# Editing a nanobody against a CoA-binding domain

The target is a CoA-binding domain-containing protein from the fungal family Mortierellaceae, and the sequence used here may be just one domain of it.

Target sequence: MASQQTLVQEWFTSPTQKFAVVGASSNRTKFGNKVLRWYIENGYTAVPVNPKEPTIESLSCVQNLSSLPGNASEYNVSIITPPSITKSVLEEAHKNGIRRVWLQPQVDSPEALAYAKEVGLEIIASGPCVLVDGIPNRKAKL

Starting nanobody: DVQLQASGGGSVQAGGSLRLSCVASQNIDNFFAMGWYRQVPGSQRERVALILLGKPKYAGSVEGRFTISRDNAKNSIYLQMNNLKPEDSAVYYCRAWDDNSYWGQGTQVTVSS

The predicted pose of the binder on its target:
Amino acid sequence: MASQQTLVQEWFTSPTQKFAVVGASSNRTKFGNKVLRWYIENGYTAVPVNPKEPTIESLSCVQNLSSLPGNASEYNVSIITPPSITKSVLEEAHKNGIRRVWLQPQVDSPEALAYAKEVGLEIIASGPCVLVDGIPNRKAKL
Amino acid sequence: DVQLQASGGGSVQAGGSLRLSCVASQNIDNFFAMGWYRQVPGSQRERVALILLGKPKYAGSVEGRFTISRDNAKNSIYLQMNNLKPEDSAVYYCRAWDDNSYWGQGTQVTVSS
Repeated sequence: MASQQTLVQEWFTSPTQKFAVVGASSNRTKFGNKVLRWYIENGYTAVPVNPKEPTIESLSCVQNLSSLPGNASEYNVSIITPPSITKSVLEEAHKNGIRRVWLQPQVDSPEALAYAKEVGLEIIASGPCVLVDGIPNRKAKL
Repeated sequence: DVQLQASGGGSVQAGGSLRLSCVASQNIDNFFAMGWYRQVPGSQRERVALILLGKPKYAGSVEGRFTISRDNAKNSIYLQMNNLKPEDSAVYYCRAWDDNSYWGQGTQVTVSS
């Protein structure tokens, strides 16, 4: 299996890669906001996913992964959710053809990790944080 | 305008101990992560220890020998370094994260055989 270090590097390889942030928040002290702003500030296309807010950081939110603009399968998805609901988010991702997910720290659960393995999701989990471990591809800003 | 001041480096024989300190110019509760990195000449900085959301993590090469801790009253983090080896010789830097990241100046650790 590919190492998590390899998957972290591959997360940013395409300059046109699209990202979604599940658990995005307008509260700038929350990780859902900090992760979204990290993508924006590094020049990436990122869509906030939040069922309760229409806009976050001047970006239009979608309520769920099926509502992502264009083809949802083209998105790499960063997830900031309580562990109790993380598996249901992964089920939604798989149903929409999403292949790569990044569970931010303190998001995973045994059932979510087991599900990802069962359905073959490429998953970053159990430690890496986009804010600490993210290595932006400079070509993505072109 | 965050400043980090690292100290506590020095020379020690293999098997010895040192304690590094990093003092922040502001309340460290404002950082969601703080950590220690080290660098030998000609190499990139490598992460040695991290506190992320209150949980410590360590590089495999130092696990069981190094302990990262924090003292909010002193706006400080520490790296207790036990059973030091010559390969631990490096310049050590502290780092902190809020919406940005900040580096301290280095402190030299030299471990002789």

The site mixes greasy and charged patches. A target helix presents F31, K34 and R37, while nearby loops supply P105, Q106, L131, V132 and D133. Numbering runs sequentially along each chain, without an antibody scheme.

At the outset, the nanobody's F32, in CDR1, rests against target F31 and L131. In CDR2, its L52 meets target P105, and its L53 meets target F31 and Q106. In CDR3, its W97 lies on target V132, and its D99 forms salt bridges with target K34 and R37. Framework R47 pairs with target D133.

All structures and binding verdicts here are computed predictions, not measurements. Every edit is made to the nanobody, on the best design so far: the incumbent.

## F32Y + L52Y + L53T

Q: Would F32Y + L52Y + L53T bind better or worse than the starting design?

A: Far worse, by prediction. No dependable pose emerges. The edits add a hydroxyl beside target F31 and L131, put a large ring where leucine meets target P105, and shorten the neighbouring leucine. Any of these could disturb the nonpolar fit.

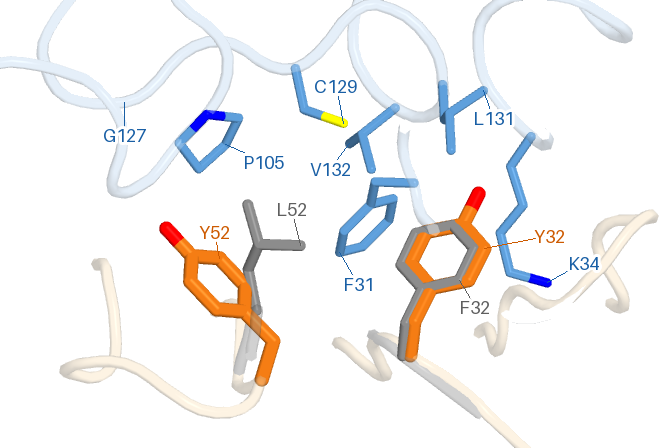
F32Y and L52Y overlaid on the incumbent's pose near target F31, P105 and L131, with old side chains gray, new ones orange and target residues blue. Only one of the repeated predictions is pictured each time, with dashes for its possible hydrogen bonds; the discussion ignores those that don't recur across predictions.

## F32N + L52D + L53I

Q: Claim: F32N + L52D + L53I makes a better binder than the incumbent. Agree or disagree?

A: Disagree; predicted binding is much weaker. The model cannot place this design reliably. Asparagine and aspartate are small and polar, so they probably make poor substitutes against target F31, L131 and P105. The milder isoleucine swap cannot be judged separately.

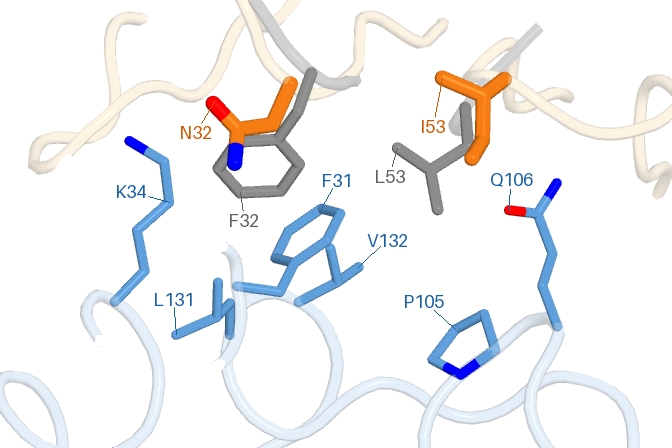
F32N and L53I overlaid on the incumbent's pose near target F31, Q106 and L131.

## L52F + L53A + D99Y

Q: Is complex formation favoured or disfavoured by L52F + L53A + D99Y?

A: Strongly disfavoured in the model, which finds no trustworthy arrangement. Tyrosine removes the negative charge facing target K34 and R37, while CDR2 gains bulk at 52 and loses it at 53. Either region could be responsible.

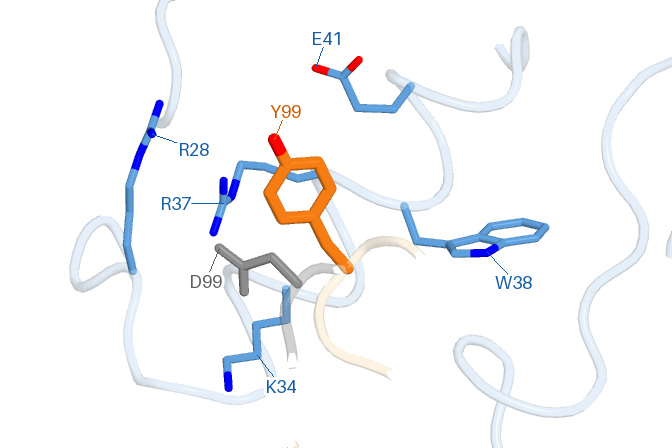
D99Y with target K34, R37 and W38.

## A33V

Q: Does the A33V design hold the target more tightly?

A: Seemingly not; its predicted grip loosens greatly. The nanobody's A33, in CDR1, has no lasting target contact, yet with valine the pose becomes uncertain. The contacts do not explain why.

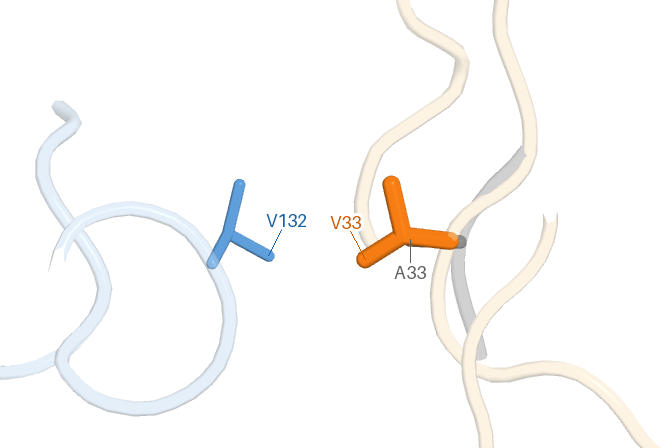
A33V overlaid on the incumbent's pose beside target V132.

## F32Y + L52R + L53S

Q: F32Y + L52R + L53S: keep or toss?

A: Toss; predicted binding falls sharply, and no convincing complex forms. Side chains that lie against target F31, P105 and L131 become more polar or charged. Burying such groups without partners is costly, which may be the trouble.

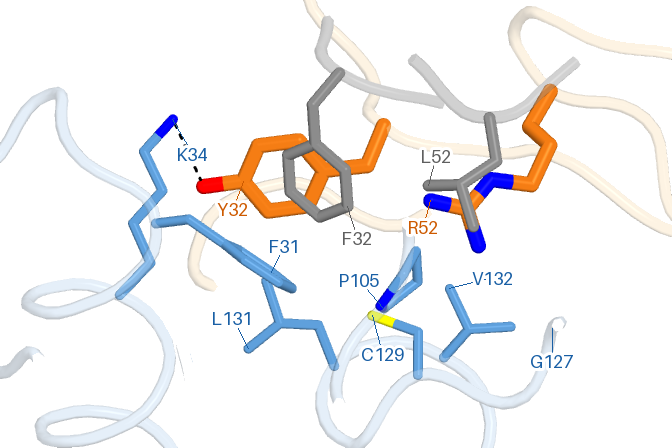
F32Y and L52R with target F31, P105 and L131.

## D99E

Q: Would D99E bind better or worse than the incumbent?

A: Much worse, the model predicts, with no settled pose. Glutamate keeps the charge that pairs with target K34 and R37 but extends it by a carbon. This suggests that the acid's reach matters here.

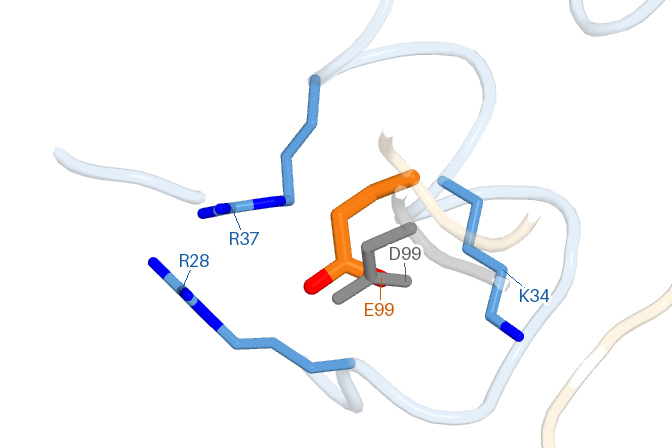
D99E with target R28, K34 and R37.

## M34V + L53E + Y58F

Q: Claim: M34V + L53E + Y58F improves on the incumbent. Agree or disagree?

A: Agree; it is predicted to bind better. The nanobody's E53 still leans on target F31 but gives up leucine's contact with target Q106. Positions 34, in CDR1, and 58, in CDR2, make no persistent target contact before or after. The contacts offer no clear reason for the gain, and all three edits enter the new incumbent together.

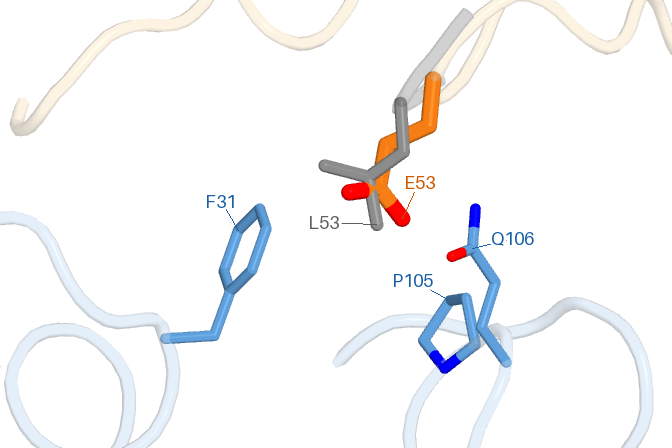
L53E with target F31, P105 and Q106.

## K57N

Q: Is complex formation favoured or disfavoured by K57N?

A: Disfavoured, by prediction. The nanobody's K57, in CDR2, hydrogen-bonds to the backbone of target G127, which the shorter asparagine only grazes. In this pose it seems to lack the reach. A new contact between the nanobody's K55 and target Q106 does not make up the loss.

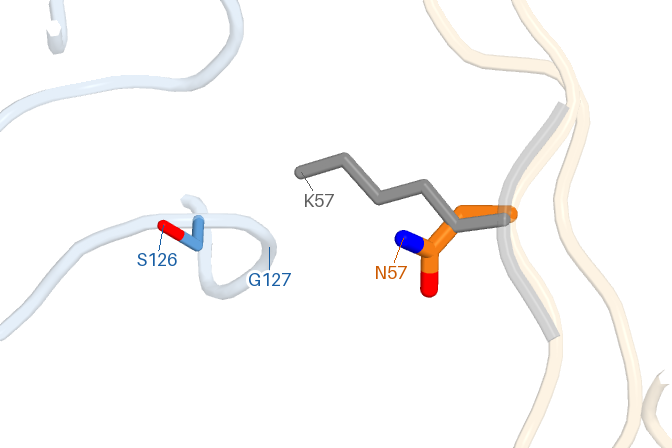
K57N near target S126 and G127, with the old binder overlaid on the new pose.

## F32V + E53K + W97K

Q: Does F32V + E53K + W97K hold the target more tightly?

A: Seemingly not; the computed grip is far weaker and the placement unreliable. The design reverses the charge at 53 and removes aromatic rings from the greasy patch, including W97, which covers target V132 and hydrogen-bonds to the L131 backbone. Lost nonpolar cover is a plausible cause, as is added positive charge near target K34.

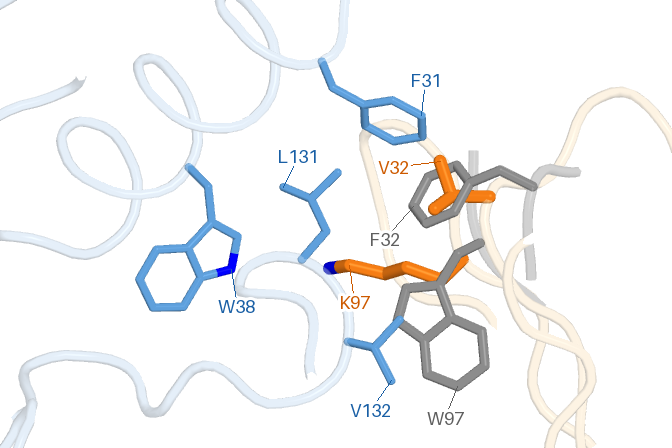
F32V and W97K overlaid on the incumbent's pose near target F31, W38, L131 and V132.

## D29S + A33V + K57N

Q: D29S + A33V + K57N: keep or toss?

A: Keep; predicted binding improves greatly, making this the incumbent. The pose shifts. The nanobody's V33 nestles against target L131 and V132, where alanine only brushed V132. Its N57 now lies against target G127 and makes the backbone hydrogen bond. Position 29, in CDR1, has no regular contact either way.

The framework adjusts too. Its Y37 hydrogen-bonds to target D133 as R47 loses that salt bridge, and its R45 backbone bonds to target Q5. In CDR2, E53 eases off target F31.

A33V and K57N each lost alone, the former on an earlier incumbent. Their value appears to depend on the surrounding sequence and pose, and no single edit can take the credit.

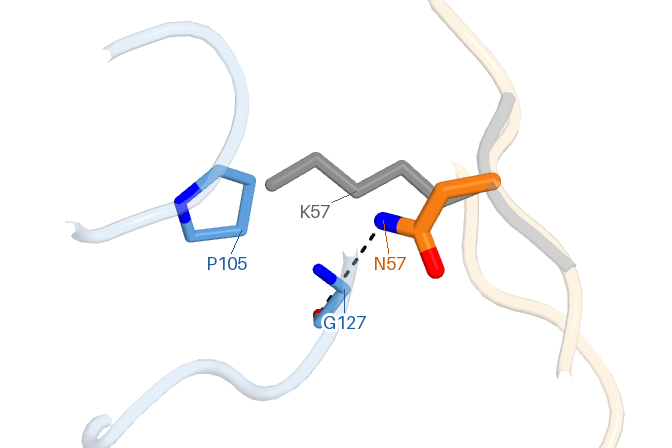
K57N near target P105 and G127, with the old binder overlaid on the new pose.

## L52K + R95L + D99G

Q: Would L52K + R95L + D99G bind better or worse than the incumbent?

A: Far worse in the model, with no credible docking. Lysine brings charge to where the nanobody's L52 now meets target F31. Leucine removes the CDR3 arginine that rests on target V132 and bonds to its backbone, and glycine removes the acid facing target K34 and R37. Each is a plausible liability.

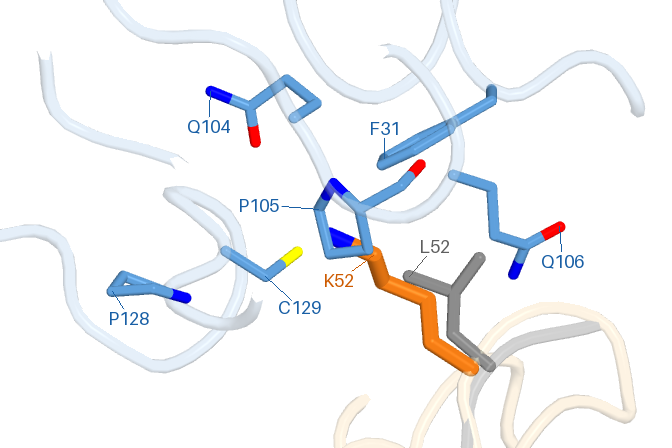
L52K overlaid on the incumbent's pose near target F31, P105, Q106 and C129.

## F32L + L50R + N57V

Q: Claim: F32L + L50R + N57V binds better than the incumbent. Agree or disagree?

A: Disagree; it is expected to bind much worse, and its pose is unresolved. Arginine replaces a CDR2 leucine that sits on nonpolar target V132, and valine lacks the amide suited to the target's G127 backbone. F32L also removes a ring lying across target F31, K34 and L131. The blame cannot be divided.

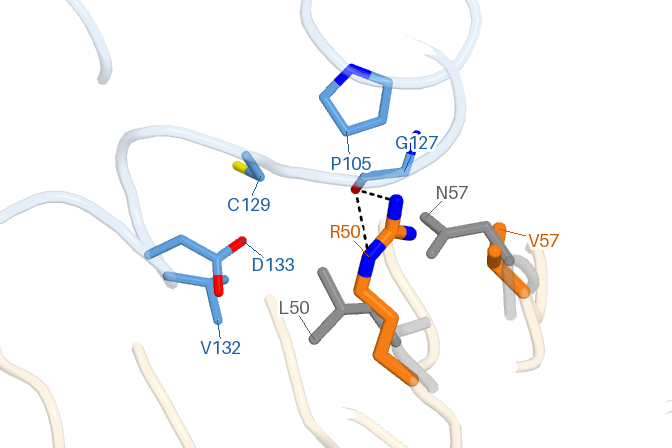
L50R and N57V with target G127, C129, V132 and D133.

## E53D + N57D + W97F

Q: Is complex formation favoured or disfavoured by E53D + N57D + W97F?

A: Heavily disfavoured, the prediction says, leaving no clear pose. The edits look conservative, but phenylalanine lacks tryptophan's breadth against target K34, L131 and V132, and its ring NH for bonding to the L131 backbone. Aspartate likewise lacks asparagine's donor group near target G127. These losses may matter more than shortening E53, which only skims the target.

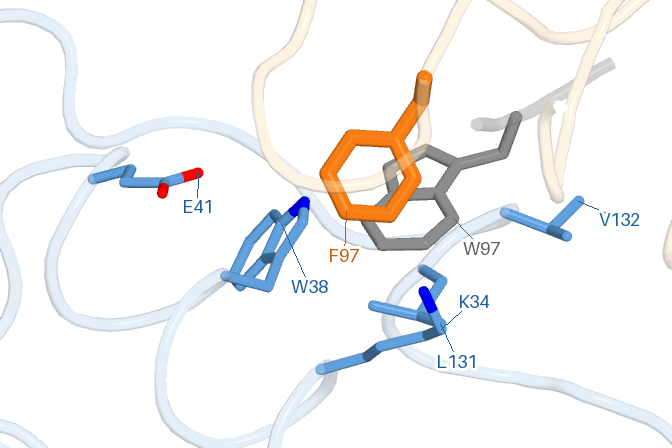
W97F with target K34, W38, L131 and V132.

## L50S + L52K + R95A

Q: Does L50S + L52K + R95A hold the target more tightly?

A: Seemingly not; predicted binding drops steeply, without a reliable complex. Serine and alanine shrink side chains that cover target V132, and lysine again brings charge toward target F31. Exposing this greasy surface probably contributes.

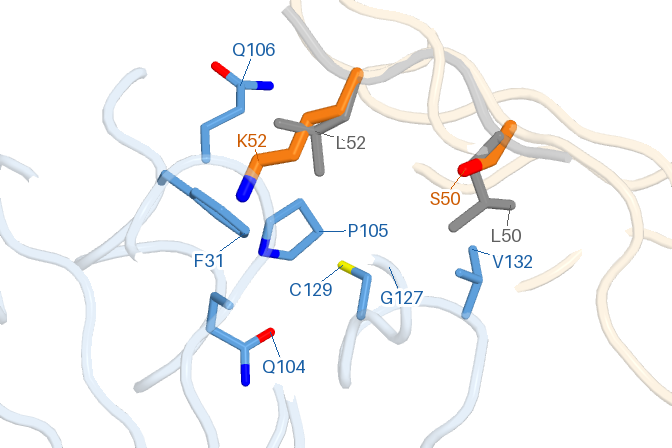
L52K and L50S overlaid on the incumbent's pose near target F31, C129 and V132.

## V33L + L52I + K55R

Q: V33L + L52I + K55R: keep or toss?

A: Toss; modelled binding is far poorer. Though larger than valine, the nanobody's L33 loses target L131 and hardly reaches V132. Its I52 only brushes target F31 and loses the backbone bond to target Q106. Framework Y37 and R45 also let go.

There are gains: the nanobody's R55 hydrogen-bonds to target Q106, its R47 regains target D133, and its D98 pairs with target K34. These polar links apparently cannot offset the looser fit.

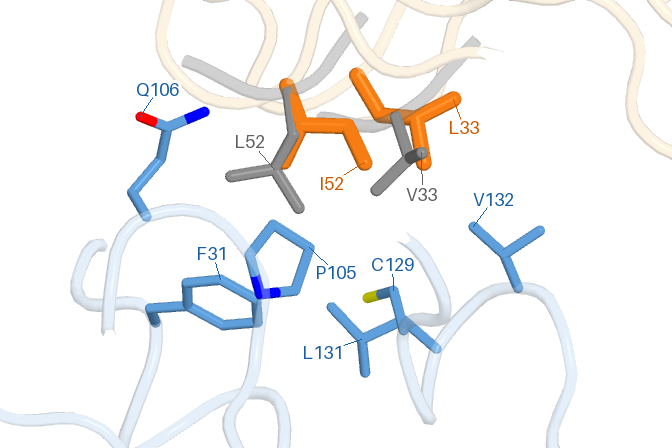
L52I and V33L with target F31, P105, L131 and V132.

## L50F + L52Y + W97I

Q: Would L50F + L52Y + W97I bind better or worse than the incumbent?

A: Much worse, by prediction, although the new rings touch more of the target. The nanobody's F50 adds target P105, G127 and C129, and its Y52 adds P105. However, its I97 loses target K34 and the L131 backbone bond, and its V33 comes away from target L131 and V132. Framework R47 again replaces Y37 at target D133. Extra bulk in CDR2 seems a poor trade for that central fit.

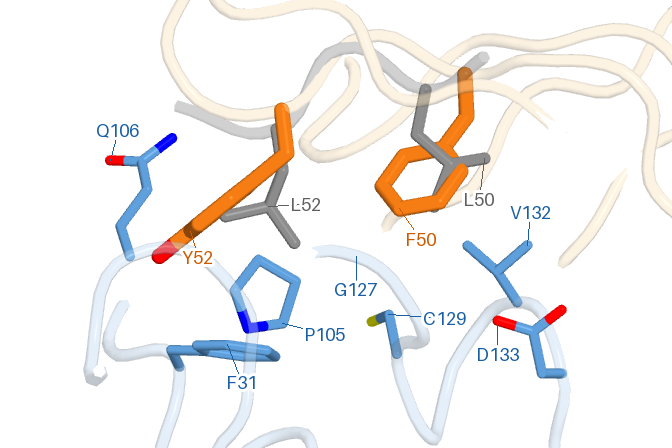
L52Y and L50F with target F31, P105, C129 and V132.

## D99N

Q: Claim: D99N improves on the incumbent. Agree or disagree?

A: Disagree; computed binding is far weaker. Asparagine has nearly aspartate's shape but no charge. The salt bridges to target K34 and R37 vanish, leaving a faint touch on R37. Elsewhere, the nanobody's V33 loses target L131 and its N57 loses the bond to target G127, suggesting that this acid steadies the whole pose.

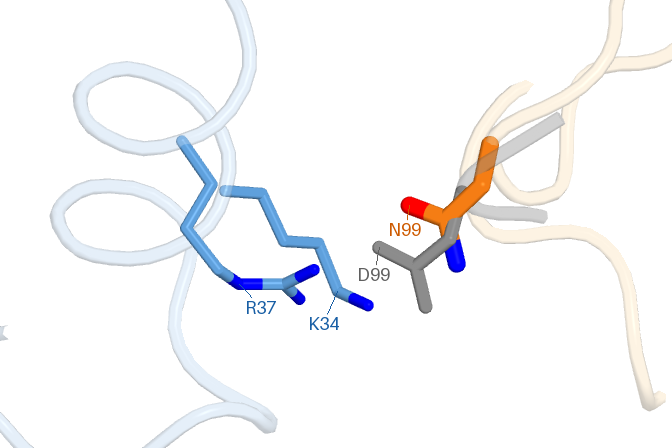
D99N with target K34 and R37.

## S101G

Q: Is complex formation favoured or disfavoured by S101G?

A: Favoured in the model, so this becomes the incumbent. Neither residue at this CDR3 position keeps contact with the target. Glycine might let the loop settle more comfortably, but the contacts do not show that.

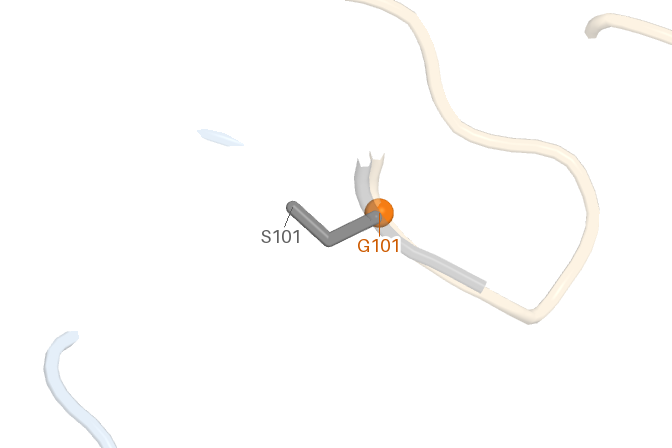
S101G, with no target residue close enough to draw.

## The best design

The best design carries D29S + A33V + M34V + L53E + K57N + Y58F + S101G. It is predicted to bind far better than the start, with a confidently modelled interface.

Final nanobody: DVQLQASGGGSVQAGGSLRLSCVASQNISNFFVVGWYRQVPGSQRERVALILEGKPNFAGSVEGRFTISRDNAKNSIYLQMNNLKPEDSAVYYCRAWDDNGYWGQGTQVTVSS

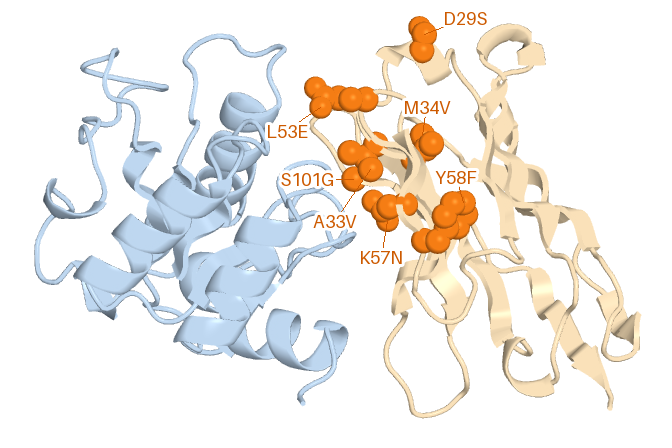
The whole final complex, with the target pale blue, the binder pale orange and side chains that differ from the start as orange spheres.

## What this target wants

The predictions favour close nonpolar cover over target F31, L131 and V132, supplied by the nanobody's aromatic F32 and W97 and its aliphatic V33, L50 and L52. Valine at 33 works only in the right context. At nanobody position 99 they favour aspartate, facing target K34 and R37: both a longer acid and a neutral look-alike fare badly.

Around that core, the modelled interface uses hydrogen bonds to the target's loops. The nanobody's N57 and R95 reach the backbones of target G127 and V132, and its L52 backbone reaches target Q106, which K55 also touches. In the framework, Y37 bonds to target D133, R47 rests on target G127 and P128, and Q44 through E46 meet target Q5 and Q9.

The predictions argue against putting charged or small polar groups at nanobody positions 32, 50 and 52, shrinking its W97 or R95, or trading central fit for bulk at the edge. Most of that evidence comes from combined edits, so it is less certain than the case for aspartate at 99.